# Nanobody mutations at a helix and loop site on an ABC transporter domain

The site on this ABC transporter domain-containing protein posed a mixed chemical problem. Helical methionine, valine and leucine side chains lay among charged residues, next to a loop bearing an aspartate. A binder had to cover the nonpolar surface while offering hydrogen bonds to any polar groups it shielded from water.

Target sequence: MARLRNETIGFVFQAFHLLPRTSAVDNVALPLVYRGVGARQRRAKASEMLERVGLGHRLHHRPNQLSGGEQQRVAIARALVTDPAVLLADEPTGNLDTATGDAVLALLEELNTTSAVALVLVTHDRDVAARASRQIVMRDGVVVPPPGPVVPSPRRPTEDES

Starting nanobody sequence: QVQLVESGGGLVQAGDSLRLACAASGITFSDYAMGWFRQAPGKEREYIARISSGGGFTYYADSVKGRYTISRDNAKNTAYLQMNSLKPEDTANYYCAASEFFFGGENESDYKYWGQGTQVTVSS

Modelled complex:
């Protein structure tokens, strides 16, 4: 429902969408400003989340001082700082080289396996999609059957879910 | 005025289950991580479990892992501790606490607000 979008869903985008003149910690804290969380508390929460994504040493860096992979980790931290039920990642590695993209995907997988946060990946990359436990394949806005399994004998069948 | 009020304690037999609740008022509950601690007679208060502000991250002390489940319902401003397979060693006064940290913490100093406790007694 629409009422859940900004409080219960965190968004991660291909283009990062970080504020370019704002530090990593203040970028991550931004959703908490909109919730009215005080400055000390929101910066503390943002710092904890940046440490969680491996950027505890980058708190005061601005986006132009960060690699693409580091910028995406800041964006992931920002999406998580409200402790959402769902993290929606739209082509999260689309602007990254293969090695950097793999590291970002590994982070997303770790977060999904070590927390209750649901992860929804939207991607055109078949190898990225194959990492998900379930796939929903869409073509021209219509759900279609997924391609043959990359994992030969899954314990759970592929489910259609929109 | 911030208040955390624990409930659900009581006398039970070994092997029983019990669910504690911690009702919060006077804070924006969804901004706080919640923790549970316990204090057995003659012992220092010990960390048991904690949960992040939206419920996405949970952590447990080794002594209760697998037997206890922490949860929260932010619409009801309430945190819960489900305790299964209770042992006489679980006899203690149980306290909930609220932290300004995202993940909470294992130390008492990580928590700003505290309840007054609820007694759980497990007979053999």
């Amino acid at each position: 429902m629409a009422r859940l979008r900004n409080e219960t869903i965190g968004f991660v985008f291909q283009a990062f969408h970080l504020l370019p003149r704002t530090s990593a910690v203040d970028n991550v804290a931004l959703p908490l400003v909109y919730r009215g969380v005080g400055a000390r508390q929101r910066r503390a929460k943002a710092s904890e989340m940046l440490e969680r994504v491996g950027l505890g040493h980058r708190l005061h860096h601005r986006p132009n001082q960060l690699s693409g992979g580091e910028q995406q980790r800041v964006a992931i931290a920002r999406a998580l700082v409200t402790d959402p039920a769902v993290l929606l990642a739209d082509e999260p590695t689309g602007n990254l080289d293969t090695a950097t993209g793999d590291a970002v995907l590994a982070l997303l997988e770790e977060l999904n396996t070590t927390s209750a946060v649901a992860l929804v990946l939207v991607t055109h990359d078949r190898d990225v999609a194959a990492r998900a436990s379930r796939q929903i394949v869409m073509r021209d806005g219509v759900v279609v059957p997924p391609p043959g399994p990359v994992v030969p004998s899954p314990r759970r069948p592929t489910e259609d879910e929109s | 005025q911030v208040q955390l009020v624990e409930s659900g304690g009581g006398l039970v037999q070994a092997g029983d289950s019990l669910r504690l609740a911690c009702a919060a008022s006077g804070i924006t509950f969804s901004d706080y991580a919640m923790g549970w601690f316990r204090q057995a007679p003659g012992k220092e208060r010990e960390y048991i479990a904690r949960i992040s502000s939206g419920g996405g991250f949970t952590y447990y002390a080794d002594s209760v892992k697998g037997r206890y489940t922490i949860s929260r319902d932010n619409a009801k401003n309430t945190a819960y501790l489900q305790m299964n397979s209770l042992k006489p060693e679980d006899t203690a006064n149980y306290y909930c606490a609220a932290s300004e940290f995202f993940f909470g913490g294992e130390n008492e100093s990580d928590y700003k607000y505290w309840g007054q406790g609820t007694q759980v007694t497990v007979s053999s």

All structures described here, and every gain, loss or lack of effect, were computed rather than measured. Residues are numbered sequentially along each chain, without an antibody numbering scheme.

In the starting model, the nanobody's CDR2 loop gathered around target Asp83, while CDR3 lay along the target helix from Gln41 to Arg52, which CDR1 also touched. Each variant was made from the current lead, initially this design, and compared with it.

1. Glu100Asp shortened a CDR3 residue that rested against target Gln41 and hydrogen-bonded through its backbone to target Lys45. The mutation was predicted to weaken binding greatly. No reliable binding pose emerged, so new contacts could not be assigned. Since the charge was preserved, the reach or backbone preference of glutamate probably mattered.

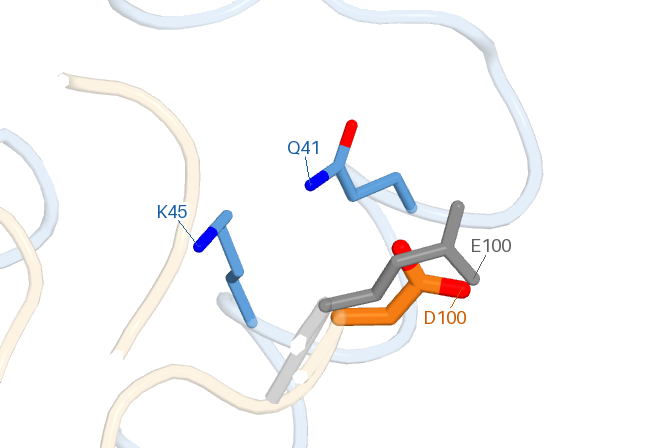
Glu100Asp is shown near target Gln41 and Lys45, with the old side chain in gray, the new one in orange and target residues in blue. Throughout, dashed lines are the polar contacts of just the one model drawn; the discussion ignores those that don't recur across predictions.

2. Ser53Arg put a long, positive side chain on a CDR2 residue whose backbone hydrogen-bonded to target Asp83. This was predicted to destabilize the complex severely, and the nanobody could not be placed with confidence. Arginine can pair with aspartate, but its bulk may have kept the loop from approaching closely.

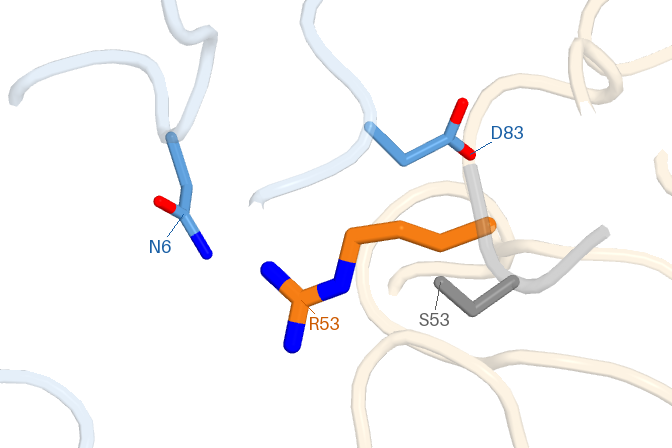
Ser53Arg is shown with target Asn6 and Asp83.

3. Gly55Gln added a polar side chain to another CDR2 residue that offered its backbone to target Asp83. The variant was predicted to impair binding heavily, and its pose was uncertain. Glycine allows turns that other residues adopt poorly, and the loop plausibly needed that freedom here.

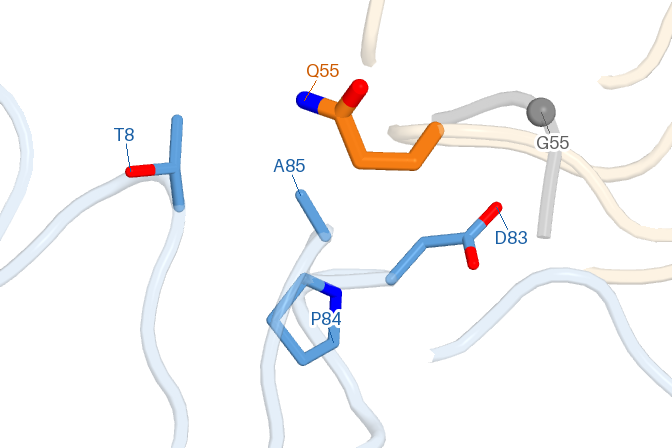
Gly55Gln is overlaid on the earlier design's pose beside target Thr8, Asp83, Pro84 and Ala85.

4. Asp31Ser removed a negative charge from CDR1, at a residue whose backbone hydrogen-bonded to target Lys45. It was predicted to weaken binding sharply and left no dependable pose to inspect. Serine could in principle make the same backbone bond, so the aspartate may have contributed by attracting the lysine or shaping CDR1.

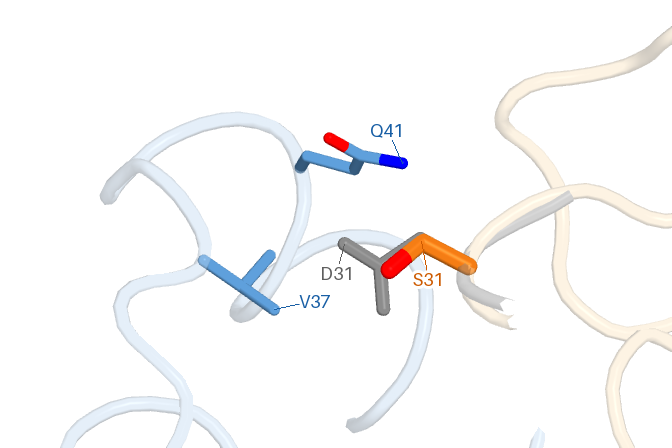
Asp31Ser is superposed on the earlier design's pose near target Val37 and Gln41.

5. Gly56Ala added a methyl group in CDR2, where the glycine backbone hydrogen-bonded to target Asp83 and to the backbone of target Ala116. The mutation was predicted to impair binding. Alanine kept the Ala116 bond but lost the one to Asp83, and its nonpolar side chain offered no replacement, which likely explained the cost.

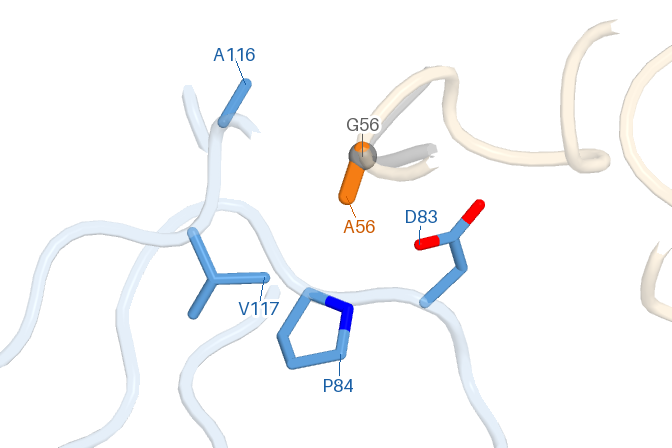
Gly56Ala is shown among target Asp83, Pro84, Ala116 and Val117.

6. Phe103Lys replaced a CDR3 ring that lay against target Glu48, Met49 and Arg52, at a residue also linked to Glu48 by a backbone hydrogen bond. The change was predicted to destabilize the complex greatly, and no trustworthy pose resulted. Any attraction to Glu48 was presumably outweighed by the loss of the broad ring, perhaps compounded by repulsion from Arg52.

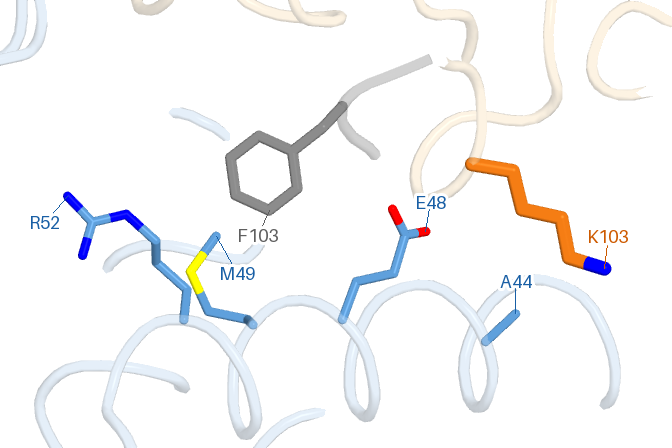
Phe103Lys is overlaid on the earlier design's pose with target Ala44, Glu48, Met49 and Arg52.

7. Gly56Ser placed a small hydroxyl-bearing side chain at the CDR2 position whose backbone bonded to target Asp83 and Ala116. It was predicted to strengthen binding, and the variant became the current lead. Serine retained the Ala116 backbone bond and hydrogen-bonded to Asp83 and to the backbone of target Pro84. The contrast with alanine suggested that the hydroxyl, finding acceptors within reach, supplied the benefit.

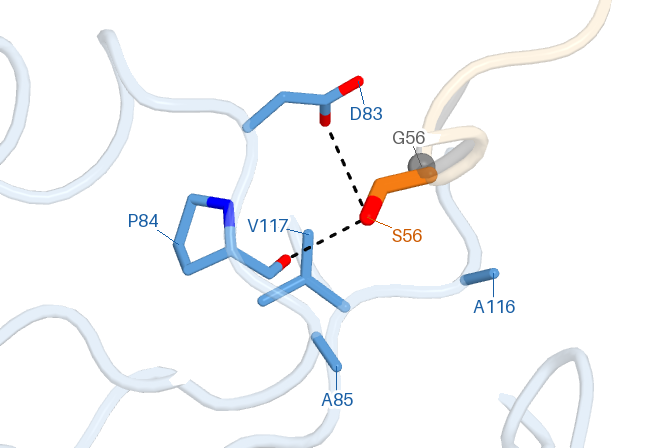
Gly56Ser is shown with target Asp83, Pro84, Ala85, Ala116 and Val117.

8. Gly54Val introduced a branched side chain at a CDR2 glycine whose backbone hydrogen-bonded to target Asp83. Relative to the current lead, it was predicted to impair binding severely. The model gave no credible arrangement of the partners. Valine restricts the backbone and takes up room, and either effect could have distorted the turn around the aspartate.

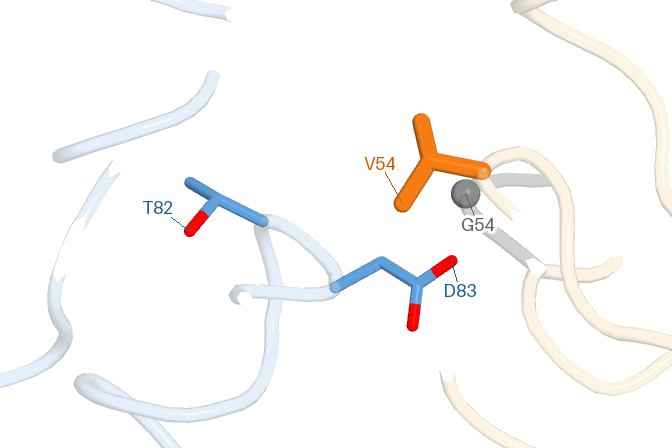
Gly54Val is shown beside target Thr82 and Asp83.

9. Ser53Gly removed the side chain from a CDR2 residue with a backbone hydrogen bond to target Asp83. The mutation was predicted to stabilize the complex and joined Gly56Ser in the current lead. Gly53 only grazed Asp83. Elsewhere, target Arg40 lost both a salt bridge with nanobody Glu100 and an unfavorable proximity to nanobody Lys112. These contacts did not clearly explain the gain, though glycine may have relaxed the turn.

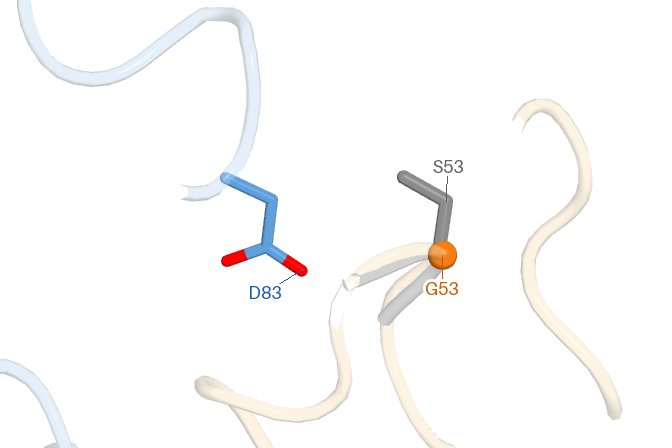
Ser53Gly is shown next to target Asp83.

10. Gly53Asn put an amide side chain on that new glycine, which made only slight contact with target Asp83. This was predicted to weaken binding greatly, and the pose became unreliable. Taken with the arginine, serine and glycine results, it suggested that position 53 did best with the least bulk.

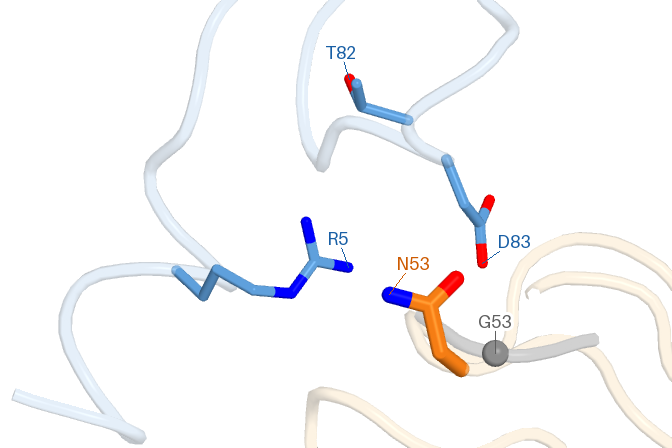
Gly53Asn is shown with target Arg5, Thr82 and Asp83.

11. Phe103Leu exchanged the CDR3 ring lying against target Glu48, Met49 and Arg52 for a smaller aliphatic group. The variant was predicted to destabilize the complex severely, with no well-defined pose. Since leucine and lysine both fared poorly, hydrophobicity alone seemed insufficient. A flat ring probably covered these long target side chains better.

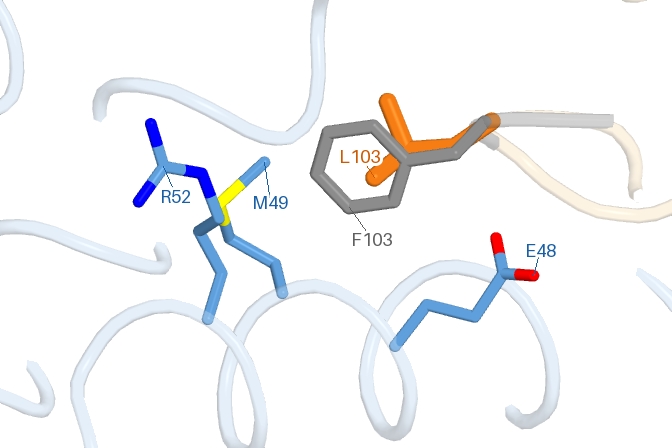
Phe103Leu is shown against target Glu48, Met49 and Arg52.

12. Tyr32Ser removed a CDR1 ring that only brushed target Gln41. It was predicted to impair binding heavily. Serine made no persistent target contact, and the pose shifted. Nanobody Asp31 lost its backbone bonds to target Gln41 and Lys45, and nanobody Glu100 no longer leaned on Gln41, although nanobody Phe57 reached target Met49. The tyrosine had probably been supporting the neighboring loops in their binding shape.

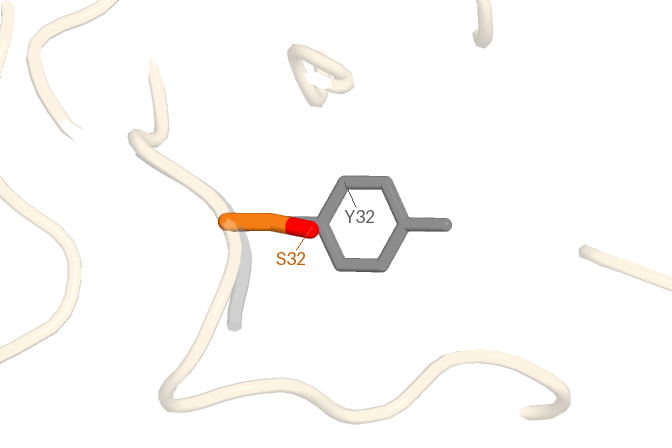
Tyr32Ser is shown with the old binder laid onto the new pose and no target residue near enough to draw.

13. Phe102Leu altered the CDR3 residue that nestled among target Lys45, Glu48, Met49, Val81 and Asp83 and bonded through its backbone to Glu48. The mutation was predicted to weaken binding sharply. Leucine kept the contacts with Lys45, Glu48 and Met49 but missed Val81 and Asp83. Nanobody Phe57 gained contact with target Met49, while nanobody Asp31 lost its bond to target Gln41. Leucine seemed unable to fill the space as the ring had.

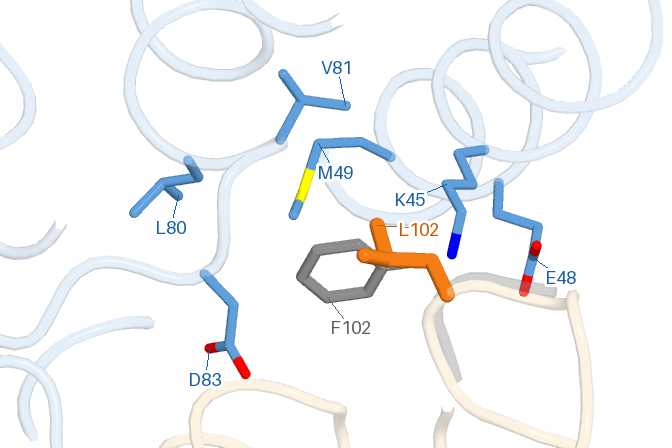
Phe102Leu is shown among target Lys45, Glu48, Met49, Leu80, Val81 and Asp83.

14. Tyr32Phe removed just the hydroxyl from the CDR1 ring that lightly touched target Gln41. Binding was predicted to remain about the same, and the current lead was retained. Phenylalanine made the same marginal contact. Set against the serine variant, this pointed to the ring as the useful part of tyrosine.

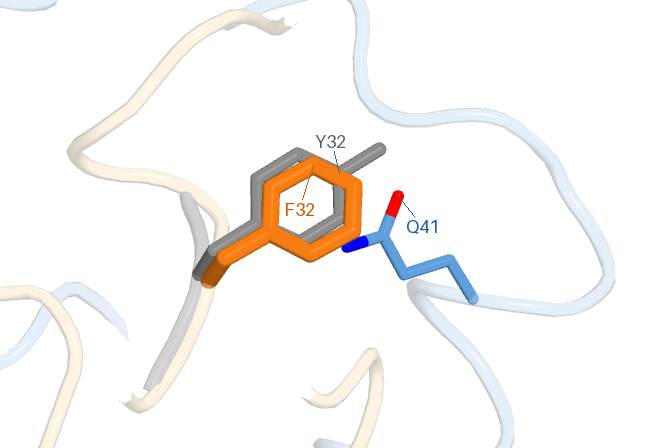
Tyr32Phe is shown near target Gln41.

15. Phe102Met substituted a flexible thioether for the CDR3 ring that spanned from target Lys45, Glu48 and Met49 to Val81 and Asp83. It was predicted to destabilize the complex greatly. Methionine nevertheless kept all these partners and the backbone bond to Glu48, and nanobody Phe57 added contacts with target Met49 and Asp83. The contacts therefore did not explain the loss, which may have reflected a looser fit or the cost of ordering a flexible chain.

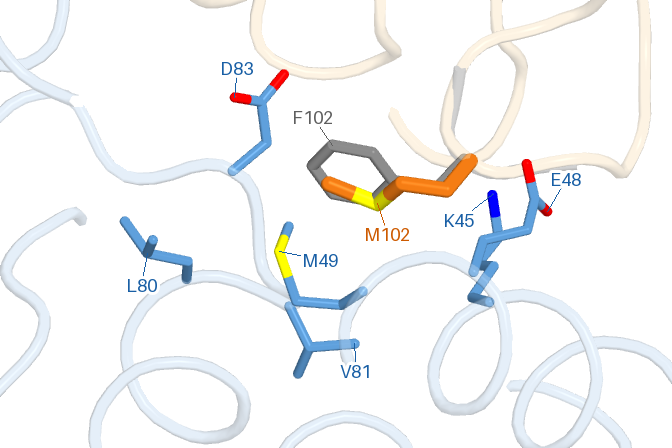
Phe102Met is shown with target Lys45, Glu48, Met49, Leu80, Val81 and Asp83.

16. Phe57Leu reduced a CDR2 side chain that, in the current lead, rested on target Ser115 and Val117. The change was predicted to impair binding severely. Leucine touched Ser115 but not Val117, and neighboring nanobody Ser56 lost its hydrogen bond to the backbone of target Pro84. The ring likely both covered nonpolar surface and held CDR2 in register.

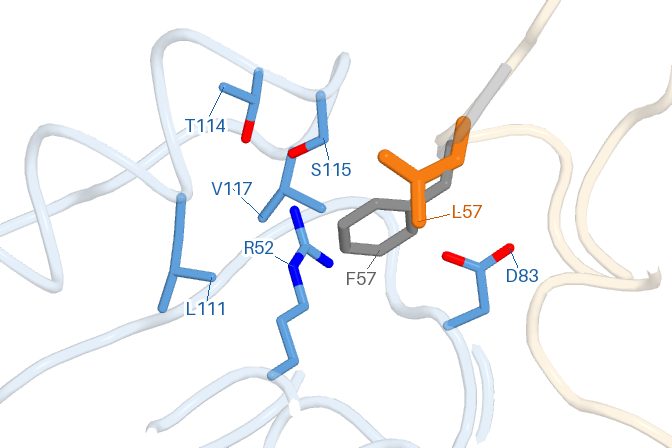
Phe57Leu is shown with target Arg52, Asp83, Leu111, Thr114, Ser115 and Val117.

17. Phe101Tyr added a hydroxyl to the CDR3 ring lying against target Ala44 and Glu48. It was predicted to leave binding essentially unchanged and was not carried forward. Tyrosine kept the Glu48 contact but lost Ala44, and nanobody Lys112 again approached the like-charged target Arg40. The retained ring apparently did most of the work, with the hydroxyl merely tolerated.

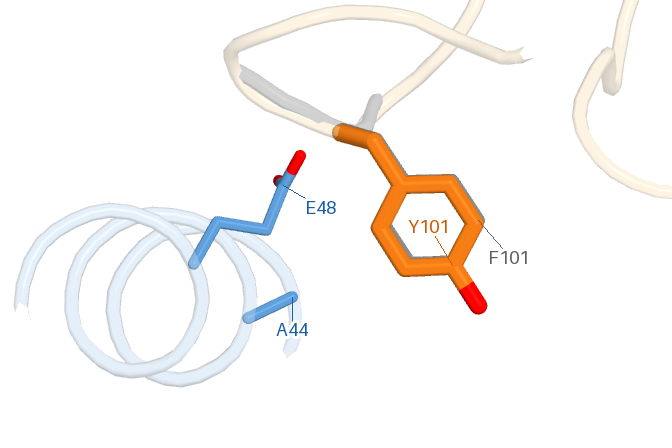
Phe101Tyr is shown beside target Ala44 and Glu48.

18. Phe102Ile put a beta-branched side chain in place of the CDR3 ring contacting target Lys45, Glu48, Met49, Val81 and Asp83. This was predicted to weaken binding greatly. Isoleucine preserved the backbone bond to Glu48 and all the packing except that with Asp83, while nanobody Asp31 lost its bond to target Gln41. Together with leucine and methionine, it suggested that this position depended on the size and rigid, flat shape of phenylalanine.

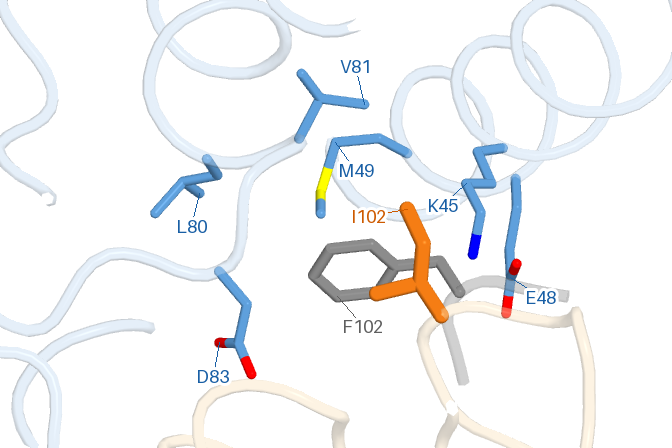
Phe102Ile is shown amid target Lys45, Glu48, Met49, Leu80, Val81 and Asp83.

The best design overall was variant 9, carrying Ser53Gly and Gly56Ser. Together these CDR2 mutations were predicted to improve binding greatly over the starting nanobody, and the interface was modelled with confidence.

Final nanobody sequence: QVQLVESGGGLVQAGDSLRLACAASGITFSDYAMGWFRQAPGKEREYIARISGGGSFTYYADSVKGRYTISRDNAKNTAYLQMNSLKPEDTANYYCAASEFFFGGENESDYKYWGQGTQVTVSS

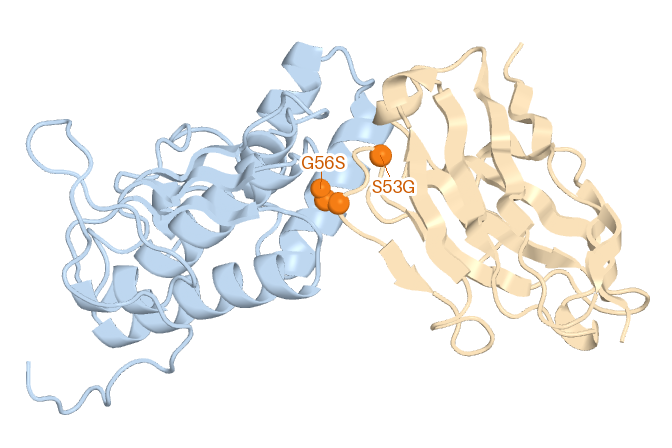
The whole final complex is shown with the target in pale blue, the nanobody in pale orange and the Ser53Gly and Gly56Ser sites as orange spheres.

The predictions favored a binder that wrapped a compact CDR2 turn around target Asp83. Nanobody Ser52, Ser56 and the backbones of Gly54 and Gly55 supplied the hydrogen bonds, with Ser56 also engaging the target backbone at Pro84 and Ala116. Position 56 preferred a small hydroxyl-bearing side chain, whereas positions 53 to 55 did best as glycine.

Around that polar center, the models favored aromatic rings: nanobody Phe102 and Phe103 over target Met49 and its charged neighbors, and nanobody Phe57 against target Ser115 and Val117. Either phenylalanine or tyrosine served at nanobody positions 32 and 101, while nanobody Asp31 and Glu100 were best retained beside target Gln41 and Lys45. The changes to avoid, by these predictions, were adding bulk at positions 53 to 55, placing alanine at 56, neutralizing Asp31, shortening Glu100, and giving up the rings at 32, 57, 102 or 103, even where a ring made little direct contact with the target.